# Fitting a nanobody to a UPF0033 domain

The nanobody covers a patch where a helix lies beside the β-sheet of its target, a UPF0033 domain-containing protein from an Alphaproteobacteria bacterium. Prolines, methionines and an isoleucine form a nonpolar surface there, bordered by glutamines and acidic residues.

Target sequence: MASKSDICSAELNVTGHKCPVPVLRVRRCLERMMKGAILKVLATDPMTQIDIPHFCQQSGHDLMEMSQKDDVFVFLIKKAGE

Starting nanobody: QLQLVESGGGLVQAGGSLRLSCTASGFANVMGWFRQGPGKEREFVASIGAESGQTYYADSVKGRFTISRDNAKNTLYLQMNSLKSEDTAVYYCAAVVFYEGERGGIKAYWGKGTRVTVSS

Co-folded model of the target and the binder:
């Protein structure tokens, strides 16, 4: 149907930030979102390639995509029901 | 479940070298090294993509550490040269696996760590 960016409910830009800021802001954004909503995250800290998947695994959120365009990592996270 | 086993830690003099290894029980899309020094938060050291071979390094280790992998053995390496006392830490291997299927996903795994002590 639409591109993955067209289905996102919100976008969080944490480029330029380093651990632990990106993961903490991802958590805060997801806390305010409804079940099933999709958050797009933009990051540049390489730690996010491990840290964000780990956070999603522990919190139950669905990391739908982890990709990279140029020097920016892109994550699509679907808010789980709690 | 993917399992990660680190080895190669030990005591080494400042200016010396050490090579860490991490053997994975299967394929991983991204692998990397993290460390936690005394009284410090865990920090990123280096990562490498399995297929792309693209590497990333923390600024504090650039030019001194080299990450590599042996795809045939599912083994990740960290060559540490010009070691400094501030490199003293427990070094953890981490991996991320992309699973396919309906309930597939992107999963992270951690090893138990291997201790590196750099004496002055």
């Amino acid at each position: 149907m639409a591109s993955k960016s067209d289905i996102c409910s919100a976008e969080l830009n944490v480029t330029g930030h380093k651990c632990p800021v990106p993961v903490l802001r991802v958590r805060r954004c997801l806390e305010r979102m409804m079940k099933g909503a999709i958050l797009k995250v933009l990051a540049t800290d390489p730690m996010t390639q491990i840290d964000i998947p780990h956070f999603c695994q522990q919190s139950g959120h669905d990391l739908m995509e982890m990709s990279q365009k140029d020097d920016v990592f892109v994550f699509l996270i679907k808010k789980a029901g709690e | 479940q993917l399992q990660l086993v680190e080895s190669g830690g030990g005591l080494v003099q400042a200016g010396g070298s050490l090579r860490l290894s991490c053997t994975a029980s299967g394929f991983a899309n991204v692998m990397g090294w993290f460390r936690q020094g005394p009284g410090k938060e865990r920090e990123f050291v280096a990562s490498i993509g399995a297929e792309s071979g693209q590497t990333y390094y923390a600024d504090s280790v650039k030019g001194r550490f080299t990450i590599s992998r042996d795809n045939a053995k599912n083994t990740l390496y960290l060559q540490m040269n010009s070691l400094k006392s501030e490199d003293t830490a427990v070094y953890y291997c981490a991996a991320v696996v992309f699973y396919e299927g309906e309930r597939g996903g992107i999963k992270a795994y951690w090893g138990k760590g291997t201790r590196v002590t750099v004496s002055s």

The helix presents target Pro46, Met47, Gln49, Ile50, Pro53, His54 and Gln57, while the strands supply Leu63 through Met66, Gln68 and Phe73. Numbering is sequential along each chain and follows no antibody scheme. All structures and binding effects here are computed, not measured. Each variant is built on the current lead, initially the starting nanobody.

## 1. S47R

Binder Ser47, which grazes target Gln49, becomes arginine. The variant ranks worse than the start and has no reliable pose. A long, charged side chain may be hard to accommodate here.

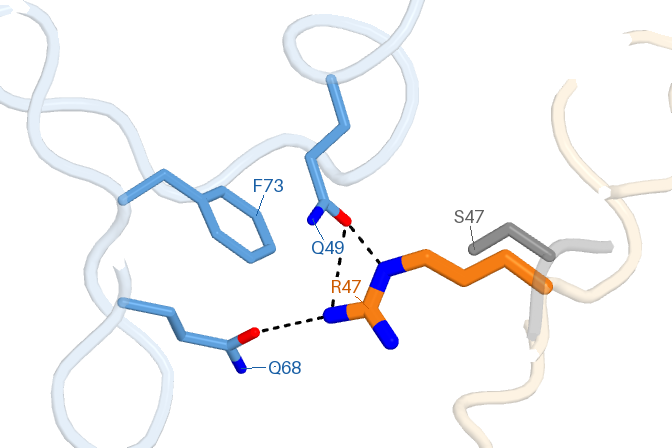
S47R near target Gln49, Gln68 and Phe73, with the old side chain gray, the new one orange and target residues blue. Throughout, dashed lines are the polar contacts of just the one model drawn; the description keeps to bonds found in a majority of the models.

## 2. V96F+F98I+K107L

Binder Val96 rests on target Ile50 and Pro53, Phe98 meets target Met66, and Lys107 brushes target Gln57. The variant scores far below the current lead and cannot be placed with confidence. Phenylalanine at 96 may crowd the helix, though the three effects cannot be separated.

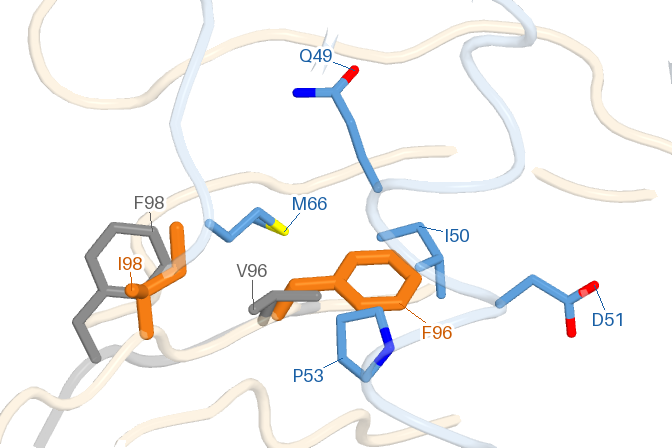
V96F+F98I laid onto the earlier pose, near target Ile50, Pro53 and Met66.

## 3. F98L+I106L+A108V

Binder Phe98 touches target Met66, and Ile106 spans target Pro53, Leu63, Glu65 and Met66. Binder Ala108 lies against target Pro53 and His54, its backbone hydrogen-bonding to Gln57. Predicted binding is greatly reduced, with no dependable pose. All three replacements remain nonpolar, which suggests that shape matters as well as hydrophobicity.

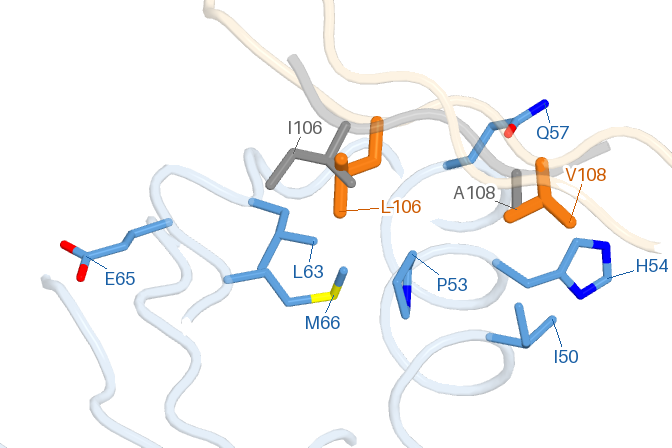
I106L+A108V beside target Pro53, His54, Gln57 and Leu63.

## 4. Q54R+E100R+E102R

Binder Gln54, Glu100 and Glu102, none in steady contact with the target, all become arginine. The variant ranks better and becomes the current lead.

Arg54 hydrogen-bonds to the backbone of target Asp70, the other two arginines find no steady partner, and binder Trp110 loses its hydrogen bond to target His54. The gain could reflect the new bond or a more positive binder facing acidic target residues such as Glu65, Asp70 and Asp71.

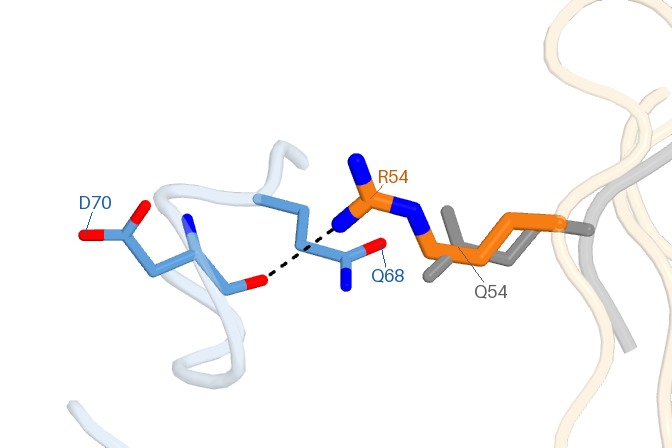
Q54R beside target Gln68 and Asp70.

## 5. V30I+V96T+F98Y

Binder Val30 contacts target Gln49, Val96 covers target Ile50, Pro53 and Met66, and Phe98 shares that methionine. The variant underperforms badly in silico, leaving its pose uncertain. The changes at 96 and 98 add hydroxyl groups, which may be costly to strip of water against a nonpolar surface.

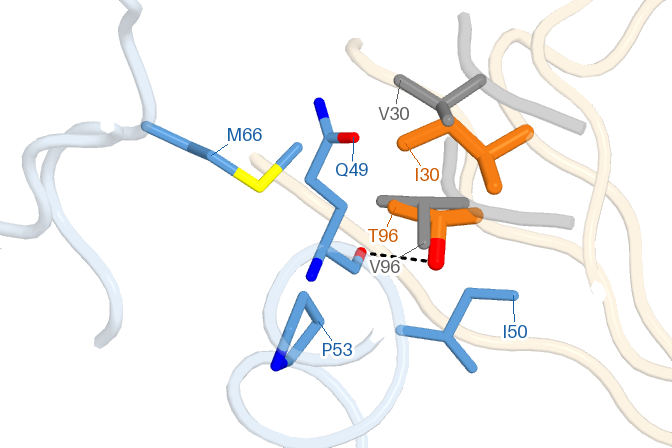
V30I+V96T near target Gln49, Ile50, Pro53 and Met66.

## 6. A94I+V96Q+I106D

Binder Ala94 and Val96 both touch target Ile50, while binder Ile106 bridges helix and strand. The variant ranks far worse, and no convincing pose emerges. Burying an amide and a charge in place of hydrocarbon is probably unfavorable, and extra bulk at 94 may add to the cost.

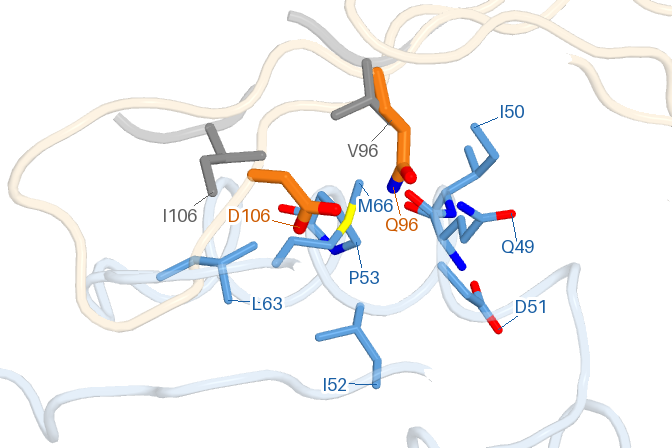
V96Q+I106D laid onto the earlier pose, near target Ile50, Pro53, Leu63 and Met66.

## 7. V30I+K107R

Binder Val30 leans on target Gln49, and Lys107 on target Gln57. Predicted binding is improved, and both changes are carried forward. Ile30 and Arg107 keep the same partners, so the contacts do not explain the gain. Ile30 is evidently tolerated, which points toward V96T+F98Y as the trouble in variant 5.

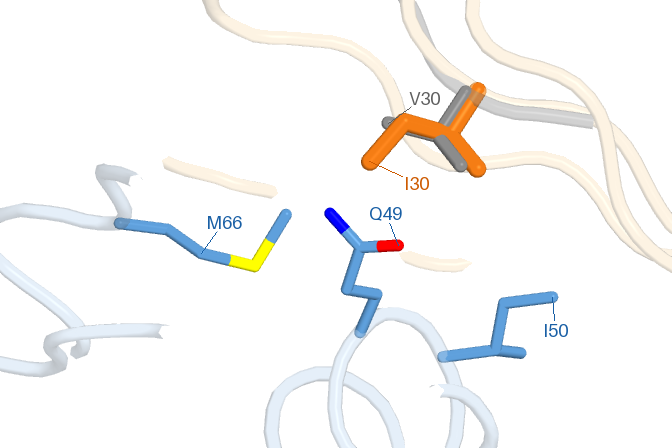
V30I beside target Gln49, Ile50 and Met66.

## 8. I106M

Binder Ile106, nestled among target Pro53, Leu63, Glu65 and Met66, becomes methionine. This single change scores far below the current lead. The nanobody adopts a different pose, with Met106 against target Val23. Compact, branched isoleucine seems to anchor the original arrangement in a way that flexible methionine cannot.

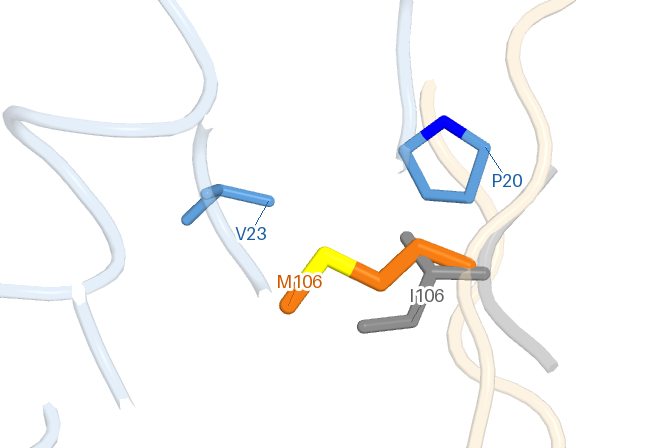
I106M near target Pro20 and Val23, with the old binder laid onto the new pose.

## 9. S47N+F98Y+R103H

Binder Ser47 skims target Pro46, Phe98 contacts target Met66, and Arg103 has no steady partner. The variant ranks far worse and lacks a trustworthy pose. It shares F98Y with variant 5, casting suspicion on the added hydroxyl without isolating it.

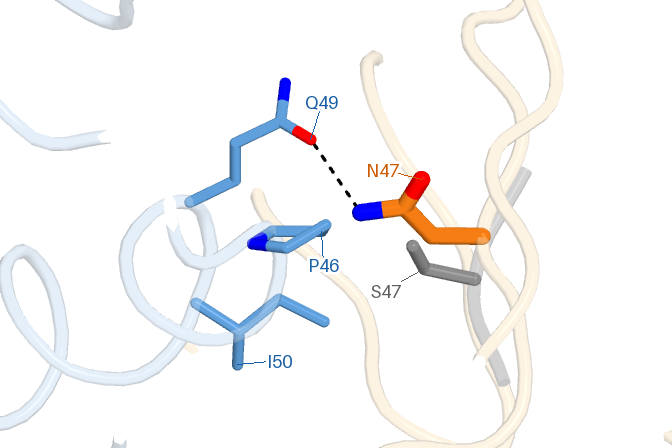
S47N near target Pro46, Gln49 and Ile50.

## 10. Y56Q+G105Y+R107Q

Binder Tyr56 lies against target Pro46 and Phe73 and hydrogen-bonds to Gln68. Binder Gly105 makes no lasting contact, and Arg107 touches target Gln57. Predicted binding is sharply reduced, with the placement unresolved. Losing the ring at 56 is a plausible cause, since glutamine offers no comparable flat, nonpolar face.

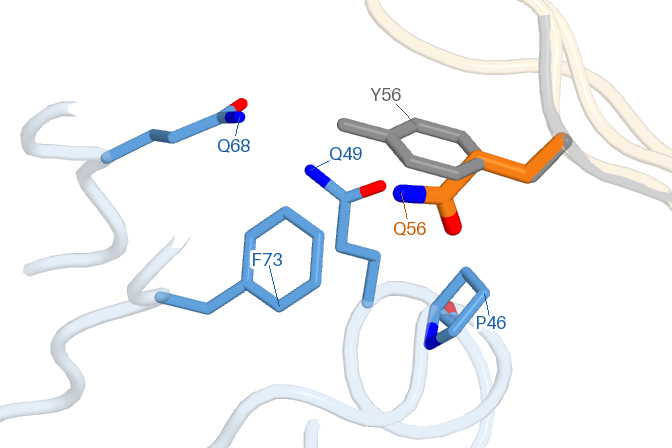
Y56Q laid onto the earlier pose, near target Pro46, Gln68 and Phe73.

## 11. G49Q

Binder Gly49, which has no steady target contact, becomes glutamine. The variant outperforms the current lead in silico and replaces it.

Binder Gln49 hydrogen-bonds to target Gln49 and Gln68, and binder Ile30 gains contact with target Ile50. An amide can both donate and accept hydrogen bonds, and glutamine appears to have the length to reach this polar edge.

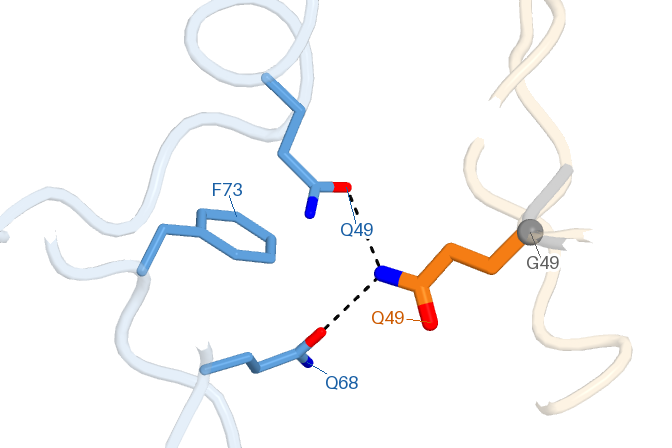
G49Q beside target Gln49, Gln68 and Phe73.

## 12. I30V+I106V+R107K

Binder Ile30 touches target Gln49 and Ile50, Ile106 sits between helix and strand, and Arg107 now only brushes target Gln57. The variant scores below the current lead. All those contacts persist, and Val106 adds a backbone-to-backbone hydrogen bond with target Leu63. The smaller side chains may fill the interface less well, consistent with variant 7, whose changes are undone here.

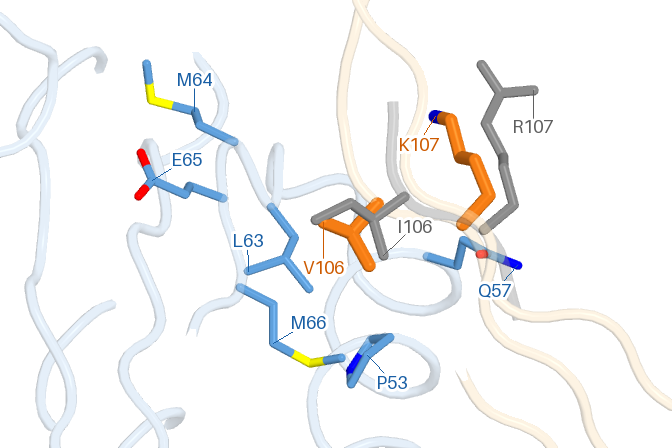
I106V+R107K near target Pro53, Gln57, Leu63 and Met66.

## 13. S47L+Y56F+A94L

Binder Ser47 grazes target Pro46 and Ile50, Tyr56 hydrogen-bonds to target Gln68, and Ala94 meets target Ile50. The variant ranks far worse.

Both leucines contact the helix, and Phe56 keeps the ring contacts but loses the hydrogen bond. Binder Ile30 and Trp110 both lose touch with target Ile50, so the added bulk may displace useful packing.

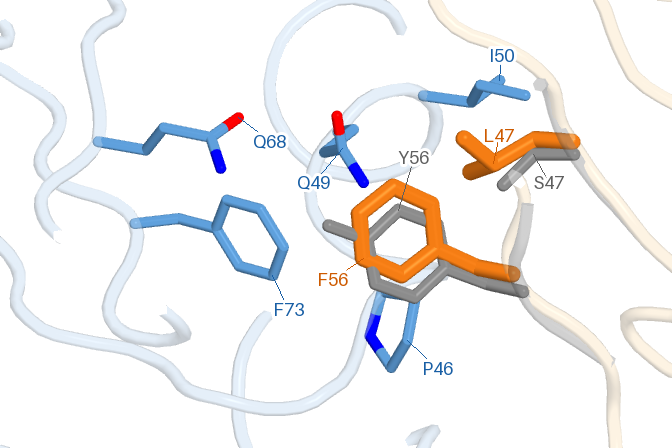
S47L+Y56F beside target Pro46, Ile50, Gln68 and Phe73.

## 14. I30N+Q49Y+R107T

Binder Ile30 rests on target Gln49 and Ile50, binder Gln49 bonds to target Gln49 and Gln68, and Arg107 skims target Gln57. The variant underperforms heavily in silico and yields no reliable pose. Added polarity at 30 and the loss of the amide at 49 could both contribute.

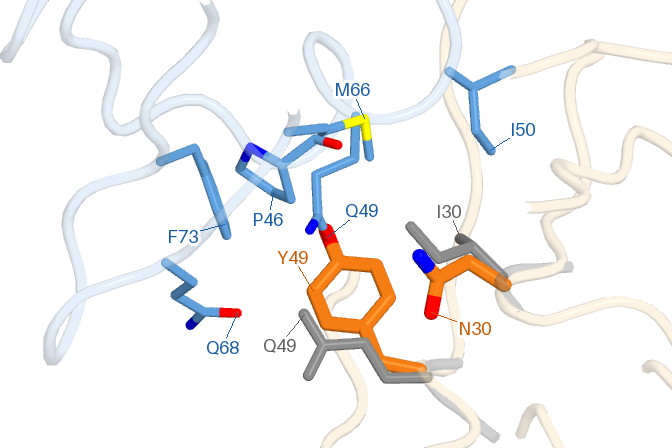
I30N+Q49Y laid onto the earlier pose, near target Gln49, Ile50 and Gln68.

## 15. Q49D

Binder Gln49, hydrogen-bonded to target Gln49 and Gln68, becomes aspartate. Predicted binding is greatly reduced. Asp49 loses those bonds and only just reaches target Gln49, probably because it is shorter and its carboxylate cannot donate a hydrogen bond.

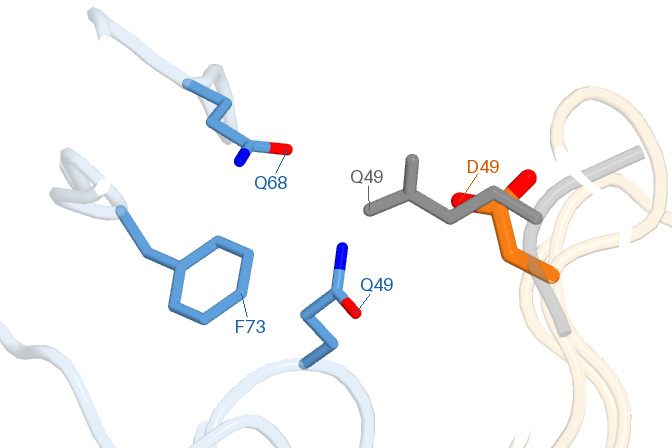
Q49D beside target Gln49, Gln68 and Phe73.

## 16. I30T+A108Q

Binder Ile30 contacts target Gln49 and Ile50, while Ala108 tucks against target Pro53 and His54 and bonds through its backbone to Gln57. The variant scores far below the current lead, with no settled pose. Glutamine may be too large for position 108, and threonine offers less nonpolar surface at 30.

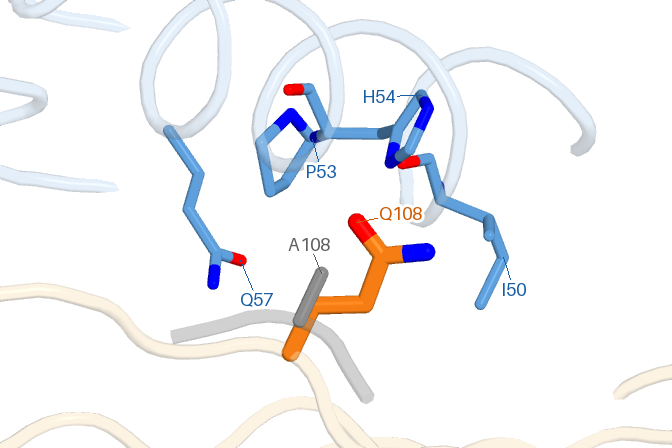
A108Q near target Pro53, His54 and Gln57.

## 17. A94Q

Binder Ala94, whose methyl group meets target Ile50, becomes glutamine. The variant ranks far worse and cannot be confidently positioned. Isoleucine and leucine here also belong to poorly ranked variants, so limited room is the simplest explanation.

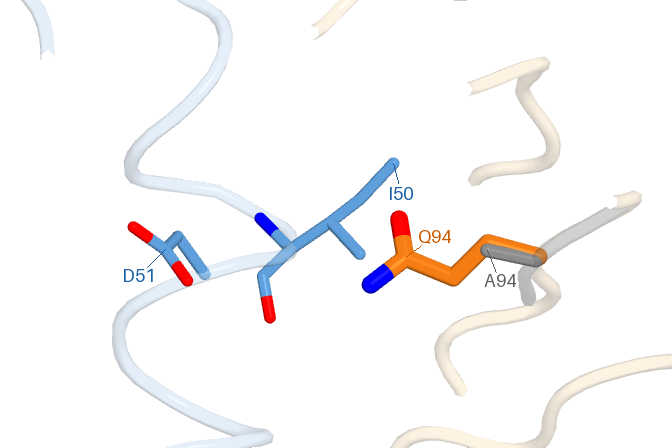
A94Q laid onto the earlier pose, near target Ile50 and Asp51.

## 18. Q49N+V96T+F98Y

Binder Gln49 bonds to target Gln49 and Gln68, Val96 covers target Ile50 and Pro53, and Phe98 touches target Met66. Predicted binding is reduced.

Thr96 hydrogen-bonds to the backbone of target Gln49 and contacts Pro53 and Met66, but binder Asn49 and Tyr98 have no steady partners. The new bond apparently does not repay those losses, and asparagine may simply be too short.

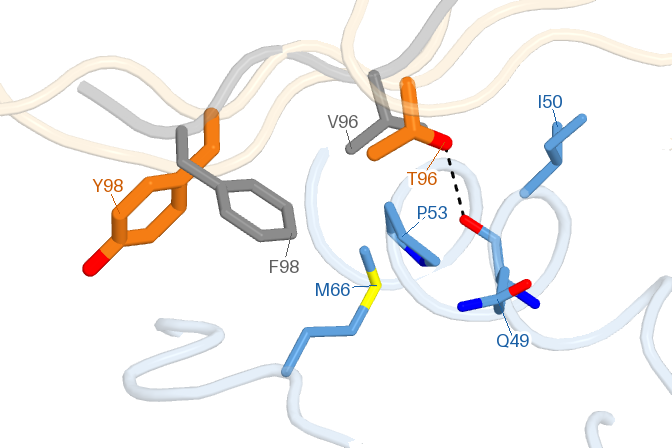
V96T+F98Y near target Gln49, Ile50, Pro53 and Met66.

## 19. Y56T+V96I

Binder Tyr56 engages target Pro46, Phe73 and Gln68, while Val96 sits on target Ile50 and Pro53. The variant scores far below the current lead.

Thr56 retains only Pro46, and Ile96 keeps valine's partners. Binder Ile30 loses its helix contacts, binder Ser47 replaces binder Gln49 in bonding to target Gln49, and Arg54 gains contact with target Gln68. Losing the ring, enlarging position 96, or both may shift how the nanobody sits.

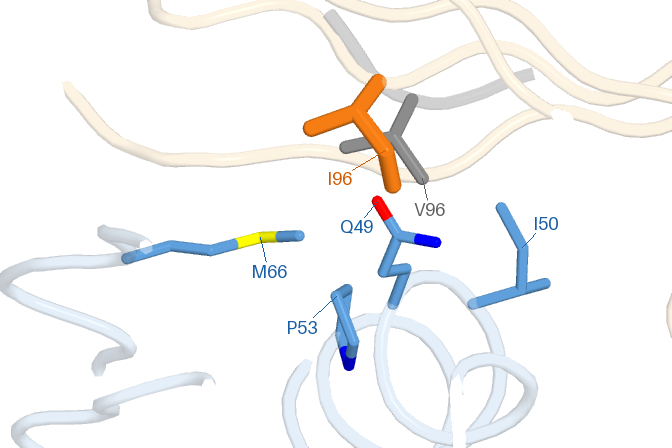
V96I beside target Gln49, Ile50, Pro53 and Met66.

## What this target wants from a binder

The best design is variant 11, which carries V30I+G49Q+Q54R+E100R+E102R+K107R. It ranks far better than the start, and its interface is predicted with moderate confidence.

Final nanobody: QLQLVESGGGLVQAGGSLRLSCTASGFANIMGWFRQGPGKEREFVASIQAESGRTYYADSVKGRFTISRDNAKNTLYLQMNSLKSEDTAVYYCAAVVFYRGRRGGIRAYWGKGTRVTVSS

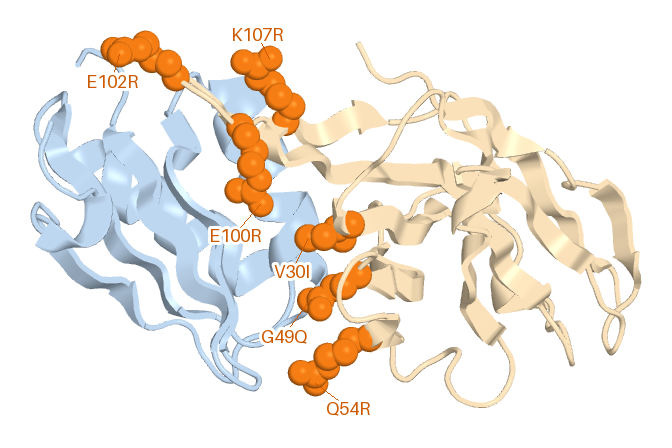
The final complex, with the target pale blue, the binder pale orange and side chains that differ from the start as orange spheres.

The predictions favor a closely fitted nonpolar center. Binder Ile30, Ala94 and Val96 surround target Ile50, Ala108 lies close against the helix, Phe98 meets target Met66, and Ile106 joins helix to strand. Small side chains appear to suit 94 and 108, and branched hydrocarbons 30, 96 and 106. Binder Phe34, Phe44 and Trp110 add aromatic packing along the helix, and Asp59 forms a salt bridge with target Lys18, though no variant tests these four.

At the polar edge, the predictions favor glutamine at binder 49 and tyrosine at 56, both hydrogen-bonding to target Gln68. Arginines at binder 54, 100, 102 and 107 accompany better rankings, but their individual contributions are unresolved.

Single changes argue most directly against arginine at binder 47, aspartate at 49, glutamine at 94 and methionine at 106. Combined changes also suggest avoiding extra bulk or polarity in the center, and keeping both the ring and the hydroxyl of binder Tyr56.